The binder covers a largely hydrophobic helical patch on an HPr domain-containing protein from Eubacteriales, together with a neighbouring strand and loops. It is an antibody Fv, and both its chains touch that surface. All structures here are computer-generated, and the effects on binding are predicted from those modelled interfaces rather than measured.

Target sequence: MKSIMIRLETIEGVKDFVSIMAQFQGNFDLASGRYVVDAKSVMGIFSMDLSRTLELRILETNEEEKEILAALKPFITDMP

Starting Fv: VH: QITLKESGPTLVKPTQTLTLTCTFSGFSDSGKGGLASWIRQPPGKALEWLASILGDDFNFYNPSLKSRLTVTKDTSKNQVVLTMTNMDPVDTATYYCARIDEGFKEYWGQGTLVTVSS VL: DIQMTQSPSSLSTSVGDRVTITCRASQDVSNNLAWYQQKPGKAPKLLIYDATTLQSGVASRFSGSGSGTDFTFTISSLQPEDVATYFCQQLDVEEQTFGQGTKLEIK

Modelled complex:
């Protein structure tokens, strides 16, 4: 399981993130502590605390990780 | 202080187009944020999701009704507008608008009953 | 399409009783499941989201459990003000689906 630490922070961030994730095939989760939601689910993402760093889990995909990282570059962080 | 209010006709004839407006009041973002949705409920029946919009141009529609629905947002007027074409008596329902902000802060309008009959 | 099957369709029981309502999804929805209360003539009120998380201001006698396809809503001790119809909702942005509802009455 590969994971990327991201921050969405705003409604526009959520919109942009979901639009990007819709372009990739595969199974992706967003996690924060014990909460795990589908990374393509806008309503699930809204249930999370967007002020916190989230873990994007790449579960299963035929996409290259490098392309996913490049598309998500504006959201990637190593901040807590 | 925070309210959503549905407005539009309460009686339409079969084949006509229904236009409903949801007006947001008391939000500090002037209607720009959140996920706005339209949901209907026929008398005595289940809720049915119709459409949602995030921002002013990211739209989602109930697949079974998609060809009949359009949702738009006018942030300058604090409004979300639903258009539903080719109305039929089976579309008689209470129509609600709702909005979900981060942290699952959820707001509903009071609903408006729309009756479709000849 | 994701179908939500809710049971029972109606329930009549006594103040103080434990109430259990179930929802079954036709496919895995993870924890993307909400429970609503609706009183006659009113808009639905969100009680529980993410299957188990109690909404702010909601009484602790309400609870939810489950994940995947099978979900349970519980009222630990029924109060008179809990007379309502209860709905589950799966929360995928591309397809949101409500259960058909459970009418809860007091004997």
């Amino acid at each position: 399981m590969k994971s990327i630490m991201i921050r969405l922070e705003t409604i526009e961030g959520v919109k942009d993130f979901v639009s990007i994730m819709a372009q990739f095939q595969g199974n992706f989760d967003l996690a924060s502590g014990r909460y795990v939601v589908d990374a393509k689910s806008v309503m699930g993402i809204f249930s999370m605390d967007l002020s916190r760093t989230l873990e994007l889990r790449i579960l299963e995909t035929n996409e290259e990780e490098k392309e996913i990282l490049a598309a998500l570059k504006p959201f990637i962080t190593d901040m807590p | 202080q925070i309210t959503l209010k549905e407005s539009g006709p309460t009686l339409v004839k079969p084949t006509q187009t229904l236009t409903l407006t949801c007006t947001f009041s008391g939000f500090s973002d002037s209607g720009k944020g959140g996920l706005a949705s339209w949901i209907r409920q026929p008398p005595g029946k289940a809720l049915e999701w119709l459409a949602s919009i995030l921002g002013d141009d990211f739209n989602f529609y109930n697949p079974s009704l998609k060809s009949r629905l359009t949702v738009t947002k006018d942030t300058s007027k604090n409004q979300v507008v639903l258009t539903m074409t080719n109305m039929d008596p089976v579309d008689t329902a209470t129509y609600y608008c709702a909005r979900i902000d981060e942290g699952f802060k959820e707001y509903w309008g009071q609903g408006t009953l729309v009756t479709v009959s000849s | 399409d994701i179908q939500m099957t809710q049971s029972p369709s109606s329930l009549s029981t006594s103040v103080g009783d434990r109430v259990t309502i179930t929802c079954r999804a036709s496919q895995d929805v993870s924890n993307n499941l909400a429970w609503y209360q609706q009183k006659p003539g009113k808009a639905p009120k969100l009680l529980i989201y993410d299957a188990t998380t109690l909404q702010s201001g909601v009484a602790s006698r309400f609870s939810g459990s489950g994940s995947g396809t099978d979900f349970t809503f519980t009222i630990s001790s029924l109060q008179p003000e809990d007379v309502a119809t209860y709905f589950c909702q799966q929360l995928d942005v591309e397809e949101q689906t409500f259960g058909q509802g459970t009418k809860l009455e007091i004997k």

Numbering runs sequentially along each chain, not by an antibody scheme. Binder residues are labelled heavy or light, and all others belong to the target.

At the start, heavy Leu35, heavy Leu54, heavy Phe104 and light Leu91 gather around the target's Met43 and Phe46. Further out, heavy Asp57 forms a salt bridge with Lys15, and light Asn31 hydrogen-bonds to the Val36 backbone.

## Trial 1: light Leu91His

The light Leu91His variant is predicted to gain affinity. In CDR-L3, the leucine rests against the target's Met43. Histidine keeps that contact and adds a hydrogen bond from its own backbone to Ser41. Because the bond uses the main chain, the benefit may come from how the loop settles. Contacts shift elsewhere too, with heavy Leu35 replacing light Val93 against Val42. This variant becomes the parent sequence, on which the next change is made.

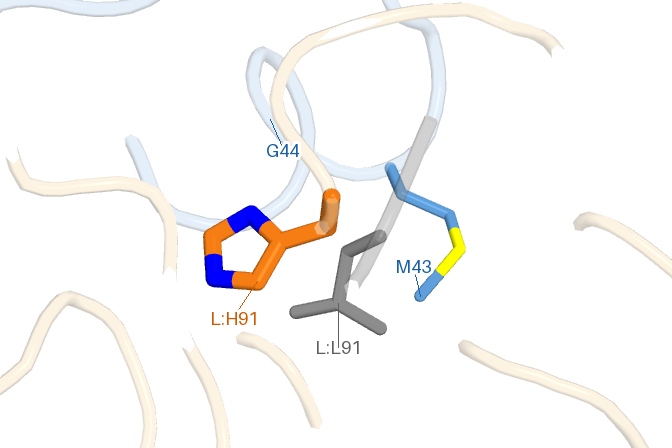
Light Leu91His beside target Met43 and Gly44, with the old side chain gray, the new one orange and target residues blue. Dashes in these pictures mark polar contacts in a single prediction; the description keeps to bonds found in a majority of the models.

## Trial 2: heavy Leu35Trp and Asp101Val

Relative to the parent sequence, heavy Leu35Trp with heavy Asp101Val is expected to bind far worse. The CDR-H1 leucine fits against Val42, Met43 and Phe46, while the CDR-H3 aspartate only grazes Phe46. The variant cannot be placed reliably on the target. Tryptophan may be too bulky here, but either change could be responsible, and both are dropped.

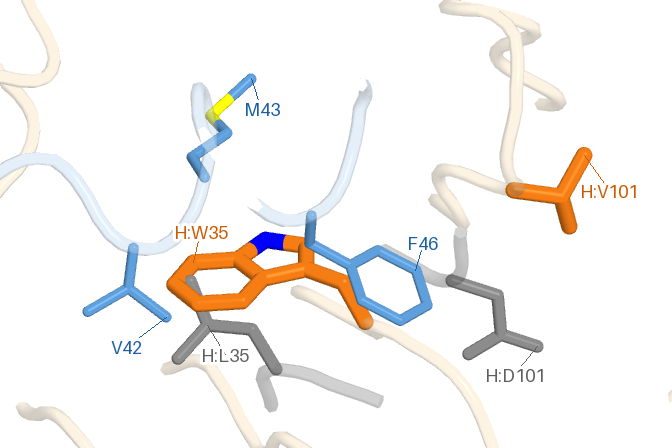
Heavy Leu35Trp and Asp101Val with target Val42, Met43 and Phe46.

## Trial 3: heavy Lys32Ser

The binder bearing heavy Lys32Ser is predicted to outperform the parent sequence. This CDR-H1 position makes only glancing contact with Ile11, whether lysine or serine, so the contacts do not explain the gain. Serine is carried forward.

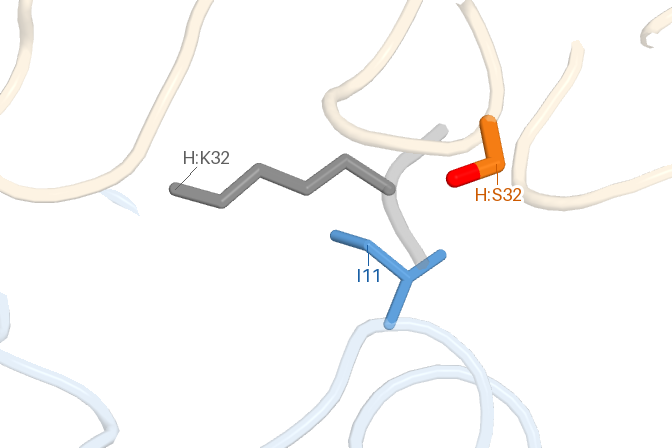
Heavy Lys32Ser near target Ile11.

## Trial 4: heavy Phe104Gly

The heavy Phe104Gly variant's computed affinity falls sharply. The CDR-H3 phenylalanine lies against Met43 and Ser47 and shares a main-chain hydrogen bond with Phe46. With glycine, no dependable binding arrangement emerges. Removing the ring probably leaves a gap in the hydrophobic contact, and the extra flexibility may loosen the bonded backbone. Phenylalanine stays.

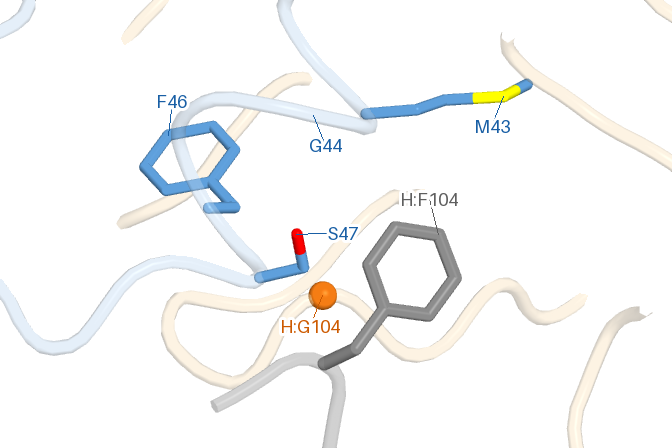
Heavy Phe104Gly with target Met43, Gly44, Phe46 and Ser47.

## Trial 5: light Thr53Ser

The light Thr53Ser variant is expected to keep about the affinity of the parent sequence. Either residue at this CDR-L2 position just brushes Tyr35, so threonine's extra methyl group seems to contribute little. The change is not adopted.

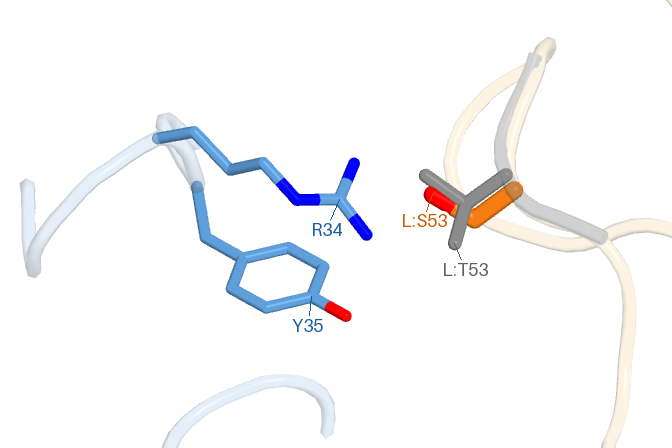
Light Thr53Ser near target Arg34 and Tyr35.

## Trial 6: heavy Glu102Thr and light Asp92Asn

Compared with the parent sequence, heavy Glu102Thr plus light Asp92Asn is predicted to bind worse. In CDR-H3, threonine still touches Leu50 but loses glutamate's hydrogen bond to that residue's backbone. In CDR-L3, asparagine hardly reaches Asp38, and neighbouring light Val93 loses a main-chain bond with Val42.

Both original acids sit near like charges, heavy Glu102 by Asp49 and light Asp92 by Asp38. Relieving that repulsion apparently does not make up for the lost bonds. Neither change is kept.

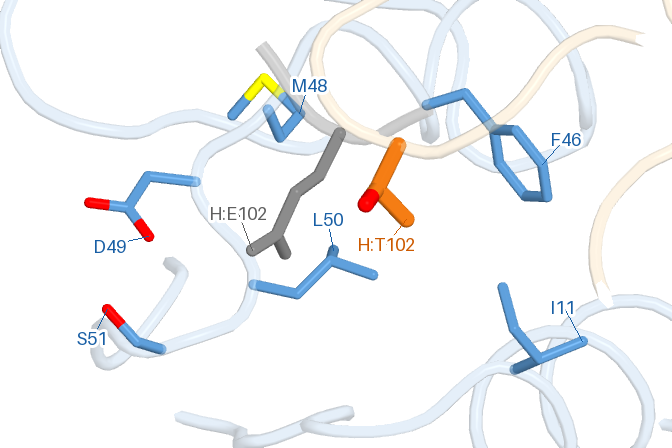
Heavy Glu102Thr with target residues including Ile11, Phe46, Asp49 and Leu50.

## Trial 7: heavy Phe58Ile and light Asn31Val

The binder carrying heavy Phe58Ile and light Asn31Val outperforms the parent sequence in the predictions. In CDR-H2, the smaller isoleucine holds on to Lys15 but gives up Val18. In CDR-L1, valine trades asparagine's bond to the Val36 backbone for packing against Tyr35.

Light Asn32 takes over the Val36 bond and releases Ser41, while light Asp50 swaps its Ser47 bond for contact with Tyr35. A better fit along the target's strand is plausible, though neither change can be credited alone. Both enter the parent sequence.

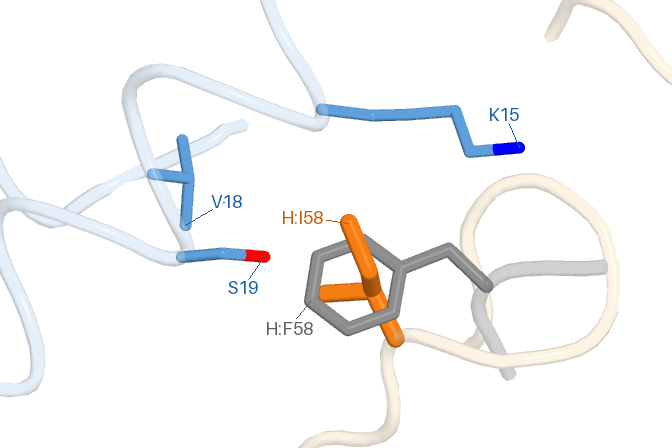
Heavy Phe58Ile with target Lys15, Val18 and Ser19.

## Trial 8: light Glu94Asp

With light Glu94Asp, predicted affinity decreases. This CDR-L3 glutamate hydrogen-bonds to Ser41 and to the backbone of Val42 and Met43. These sit at the start of a helix, where exposed amide groups suit a carboxylate. Aspartate keeps the side-chain bonds but loses the one from its own backbone to Ser41, and light Asp92 and light Val93 lose contacts with Asp38. The shorter side chain may pull the loop out of position. Glutamate is retained.

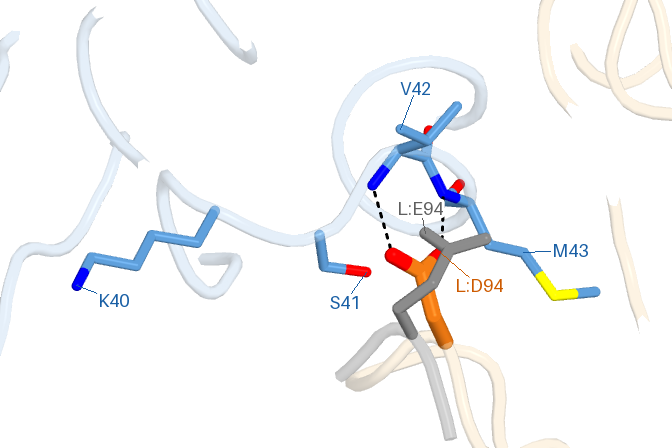
Light Glu94Asp with target Lys40, Ser41, Val42 and Met43.

## Trial 9: light Ser30Tyr

The light Ser30Tyr variant is expected to gain affinity. Serine in CDR-L1 only skims Arg34 and Val36, whereas tyrosine is long enough to lie against Val36. Covering that nonpolar side chain probably supplies the gain, which comes even though the salt bridge from heavy Asp57 to Lys15 disappears. Tyrosine joins the parent sequence.

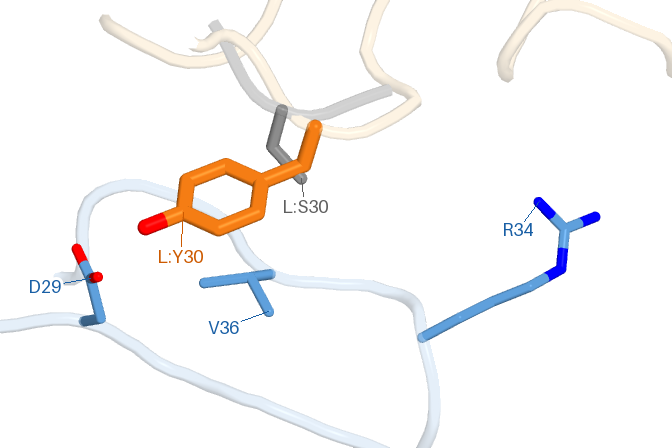
Light Ser30Tyr with target Asp29, Arg34 and Val36.

## Trial 10: light Tyr30Asp and Glu94Val

Against the parent sequence, light Tyr30Asp with light Glu94Val is predicted to bind far worse. No trustworthy complex emerges, so only the old contacts offer clues. Aspartate is a poor substitute for a ring covering Val36, and valine's side chain cannot hydrogen-bond to Ser41, Val42 or Met43. Either loss could matter, and both changes are discarded.

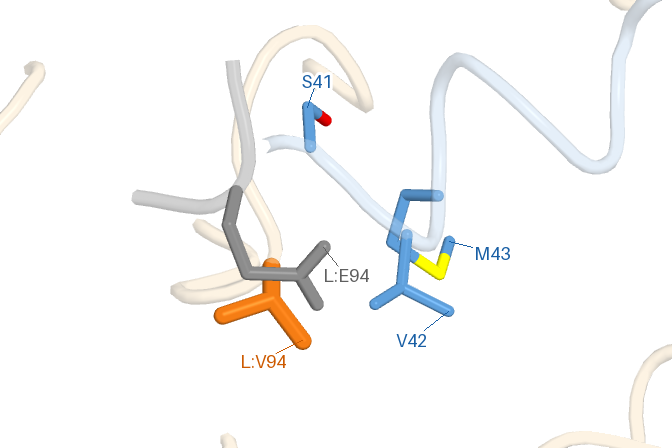
Light Glu94Val with target Ser41, Val42 and Met43.

## Trial 11: heavy Ile100Leu and light Glu94Asp

The binder bearing heavy Ile100Leu and light Glu94Asp is predicted to underperform the parent sequence. Leucine in CDR-H3 meets Met43 and Phe46 as isoleucine does, but its neighbours slip: heavy Glu102 leaves Leu50, heavy Gly103 loses its main-chain bond with Phe46, and heavy Phe104 leaves Met43. The aspartate also lacks glutamate's side-chain bond to Ser41. Both loops appear sensitive to small differences in shape, and the parent sequence stands.

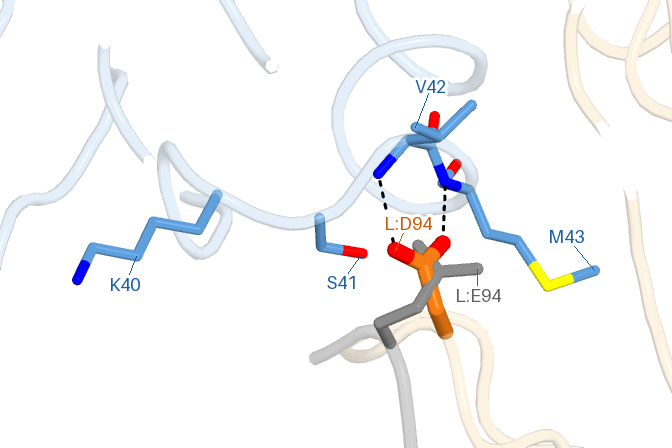
Light Glu94Asp beside target Lys40 through Met43.

## Trial 12: light Glu94Asp

When light Glu94Asp is made alone, now alongside light Tyr30, computed affinity drops steeply. Aspartate keeps glutamate's bonds to Ser41, Val42 and Met43, yet light Asp92 loses its hydrogen bonds to the Asp38 backbone. As in trial 8, glutamate's length may let the loop hold helix and strand together. The contacts do not explain why this loss exceeds those in trials 8 and 11. The change is rejected.

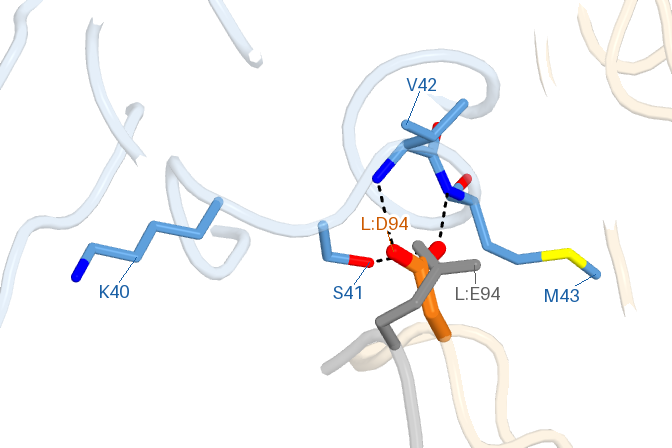
Light Glu94Asp near target Lys40, Ser41, Val42 and Met43.

## Trial 13: heavy Asp29Leu and Phe104Ser

The variant with heavy Asp29Leu and heavy Phe104Ser is predicted to lose much of its affinity. It has no well-defined position on the target. The CDR-H1 aspartate has no consistent target contact, while serine removes the ring that covers Met43 and Ser47. Given trial 4, the missing ring is the likelier cause, although this pair does not isolate it. Neither change is carried forward.

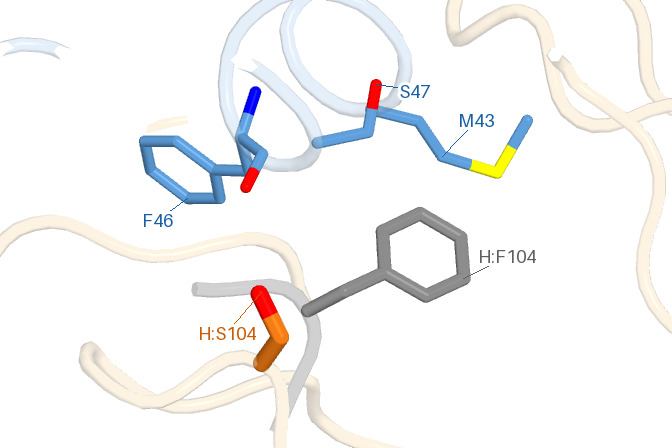
Heavy Phe104Ser, with the variant overlaid on the earlier design's pose, beside target Met43, Phe46 and Ser47.

## Trial 14: heavy Glu102Thr

Relative to the parent sequence, heavy Glu102Thr is expected to bind about the same. Glutamate now lies against Ile11 and Leu50, and threonine against Ile11 and Phe46, apparently an even trade. This casts suspicion on light Asp92Asn in trial 6, though the parent sequence and its contacts have changed since then. Glutamate remains.

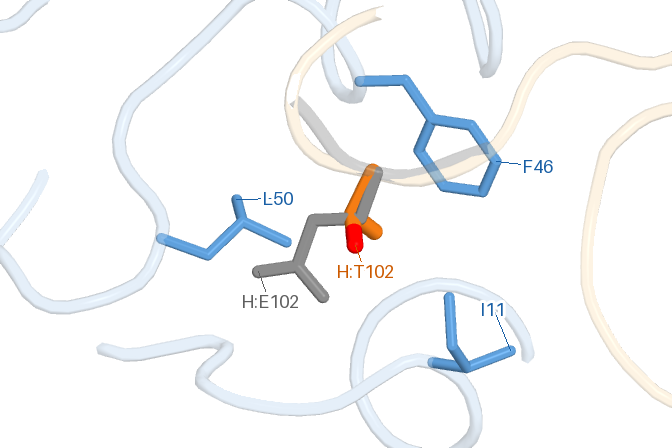
Heavy Glu102Thr with target Ile11, Phe46 and Leu50.

## Trial 15: light Glu95Gln

The binder with light Glu95Gln is predicted to perform like the parent sequence. Neither residue at this CDR-L3 position holds a stable target contact, so the charge seems dispensable. Heavy Ile100 loses its packing against Met43 and Phe46, with no evident cost. The change is not kept.

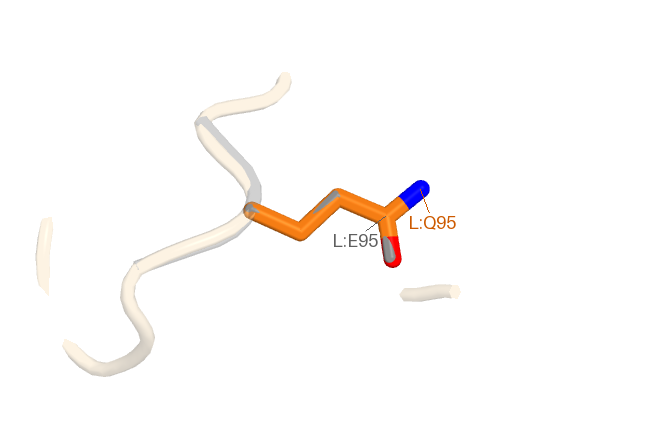
Light Glu95Gln, with no target residue close enough to be drawn.

## What this target wants from a binder

The best design is the one from trial 9, predicted to bind far better than the start. It carries heavy Lys32Ser and Phe58Ile, plus light Ser30Tyr, Asn31Val and Leu91His, and its interface is modelled with confidence.

Final Fv: VH: QITLKESGPTLVKPTQTLTLTCTFSGFSDSGSGGLASWIRQPPGKALEWLASILGDDINFYNPSLKSRLTVTKDTSKNQVVLTMTNMDPVDTATYYCARIDEGFKEYWGQGTLVTVSS VL: DIQMTQSPSSLSTSVGDRVTITCRASQDVYVNLAWYQQKPGKAPKLLIYDATTLQSGVASRFSGSGSGTDFTFTISSLQPEDVATYFCQQHDVEEQTFGQGTKLEIK

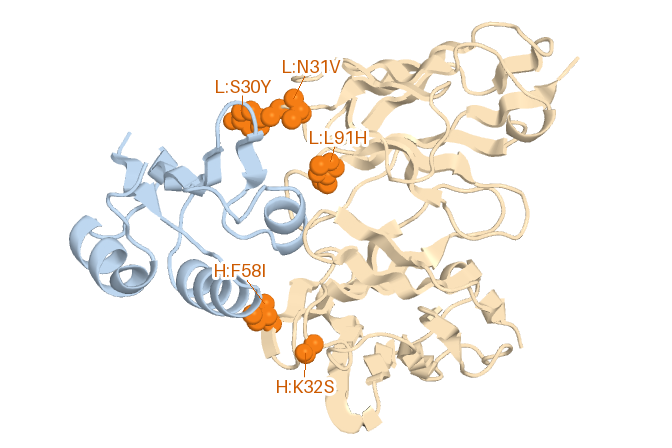
The whole final complex, with the target pale blue, the binder pale orange and side chains that differ from the start as orange spheres.

The predictions favor close-fitting hydrophobic cover for the target's Val42, Met43 and Phe46. That means an aromatic ring at heavy 104, supported by aliphatic residues at heavy 35, 54 and 100, with the CDR-H3 backbone bonded to Phe46. They also favor histidine over leucine at light 91, and glutamate at light 94 to reach the start of the helix while light Asp92 holds the Asp38 backbone. Along Tyr35 and Val36, they favor tyrosine at light 30 and possibly valine at light 31, which is tested only together with heavy Ile58.

The changes to avoid are shrinking heavy Phe104 and shortening light Glu94, even to aspartate. Tryptophan at heavy 35 and valine at light 94 are suspect too, though only from paired changes. The conservative swaps at light 53 and light 95 make little predicted difference.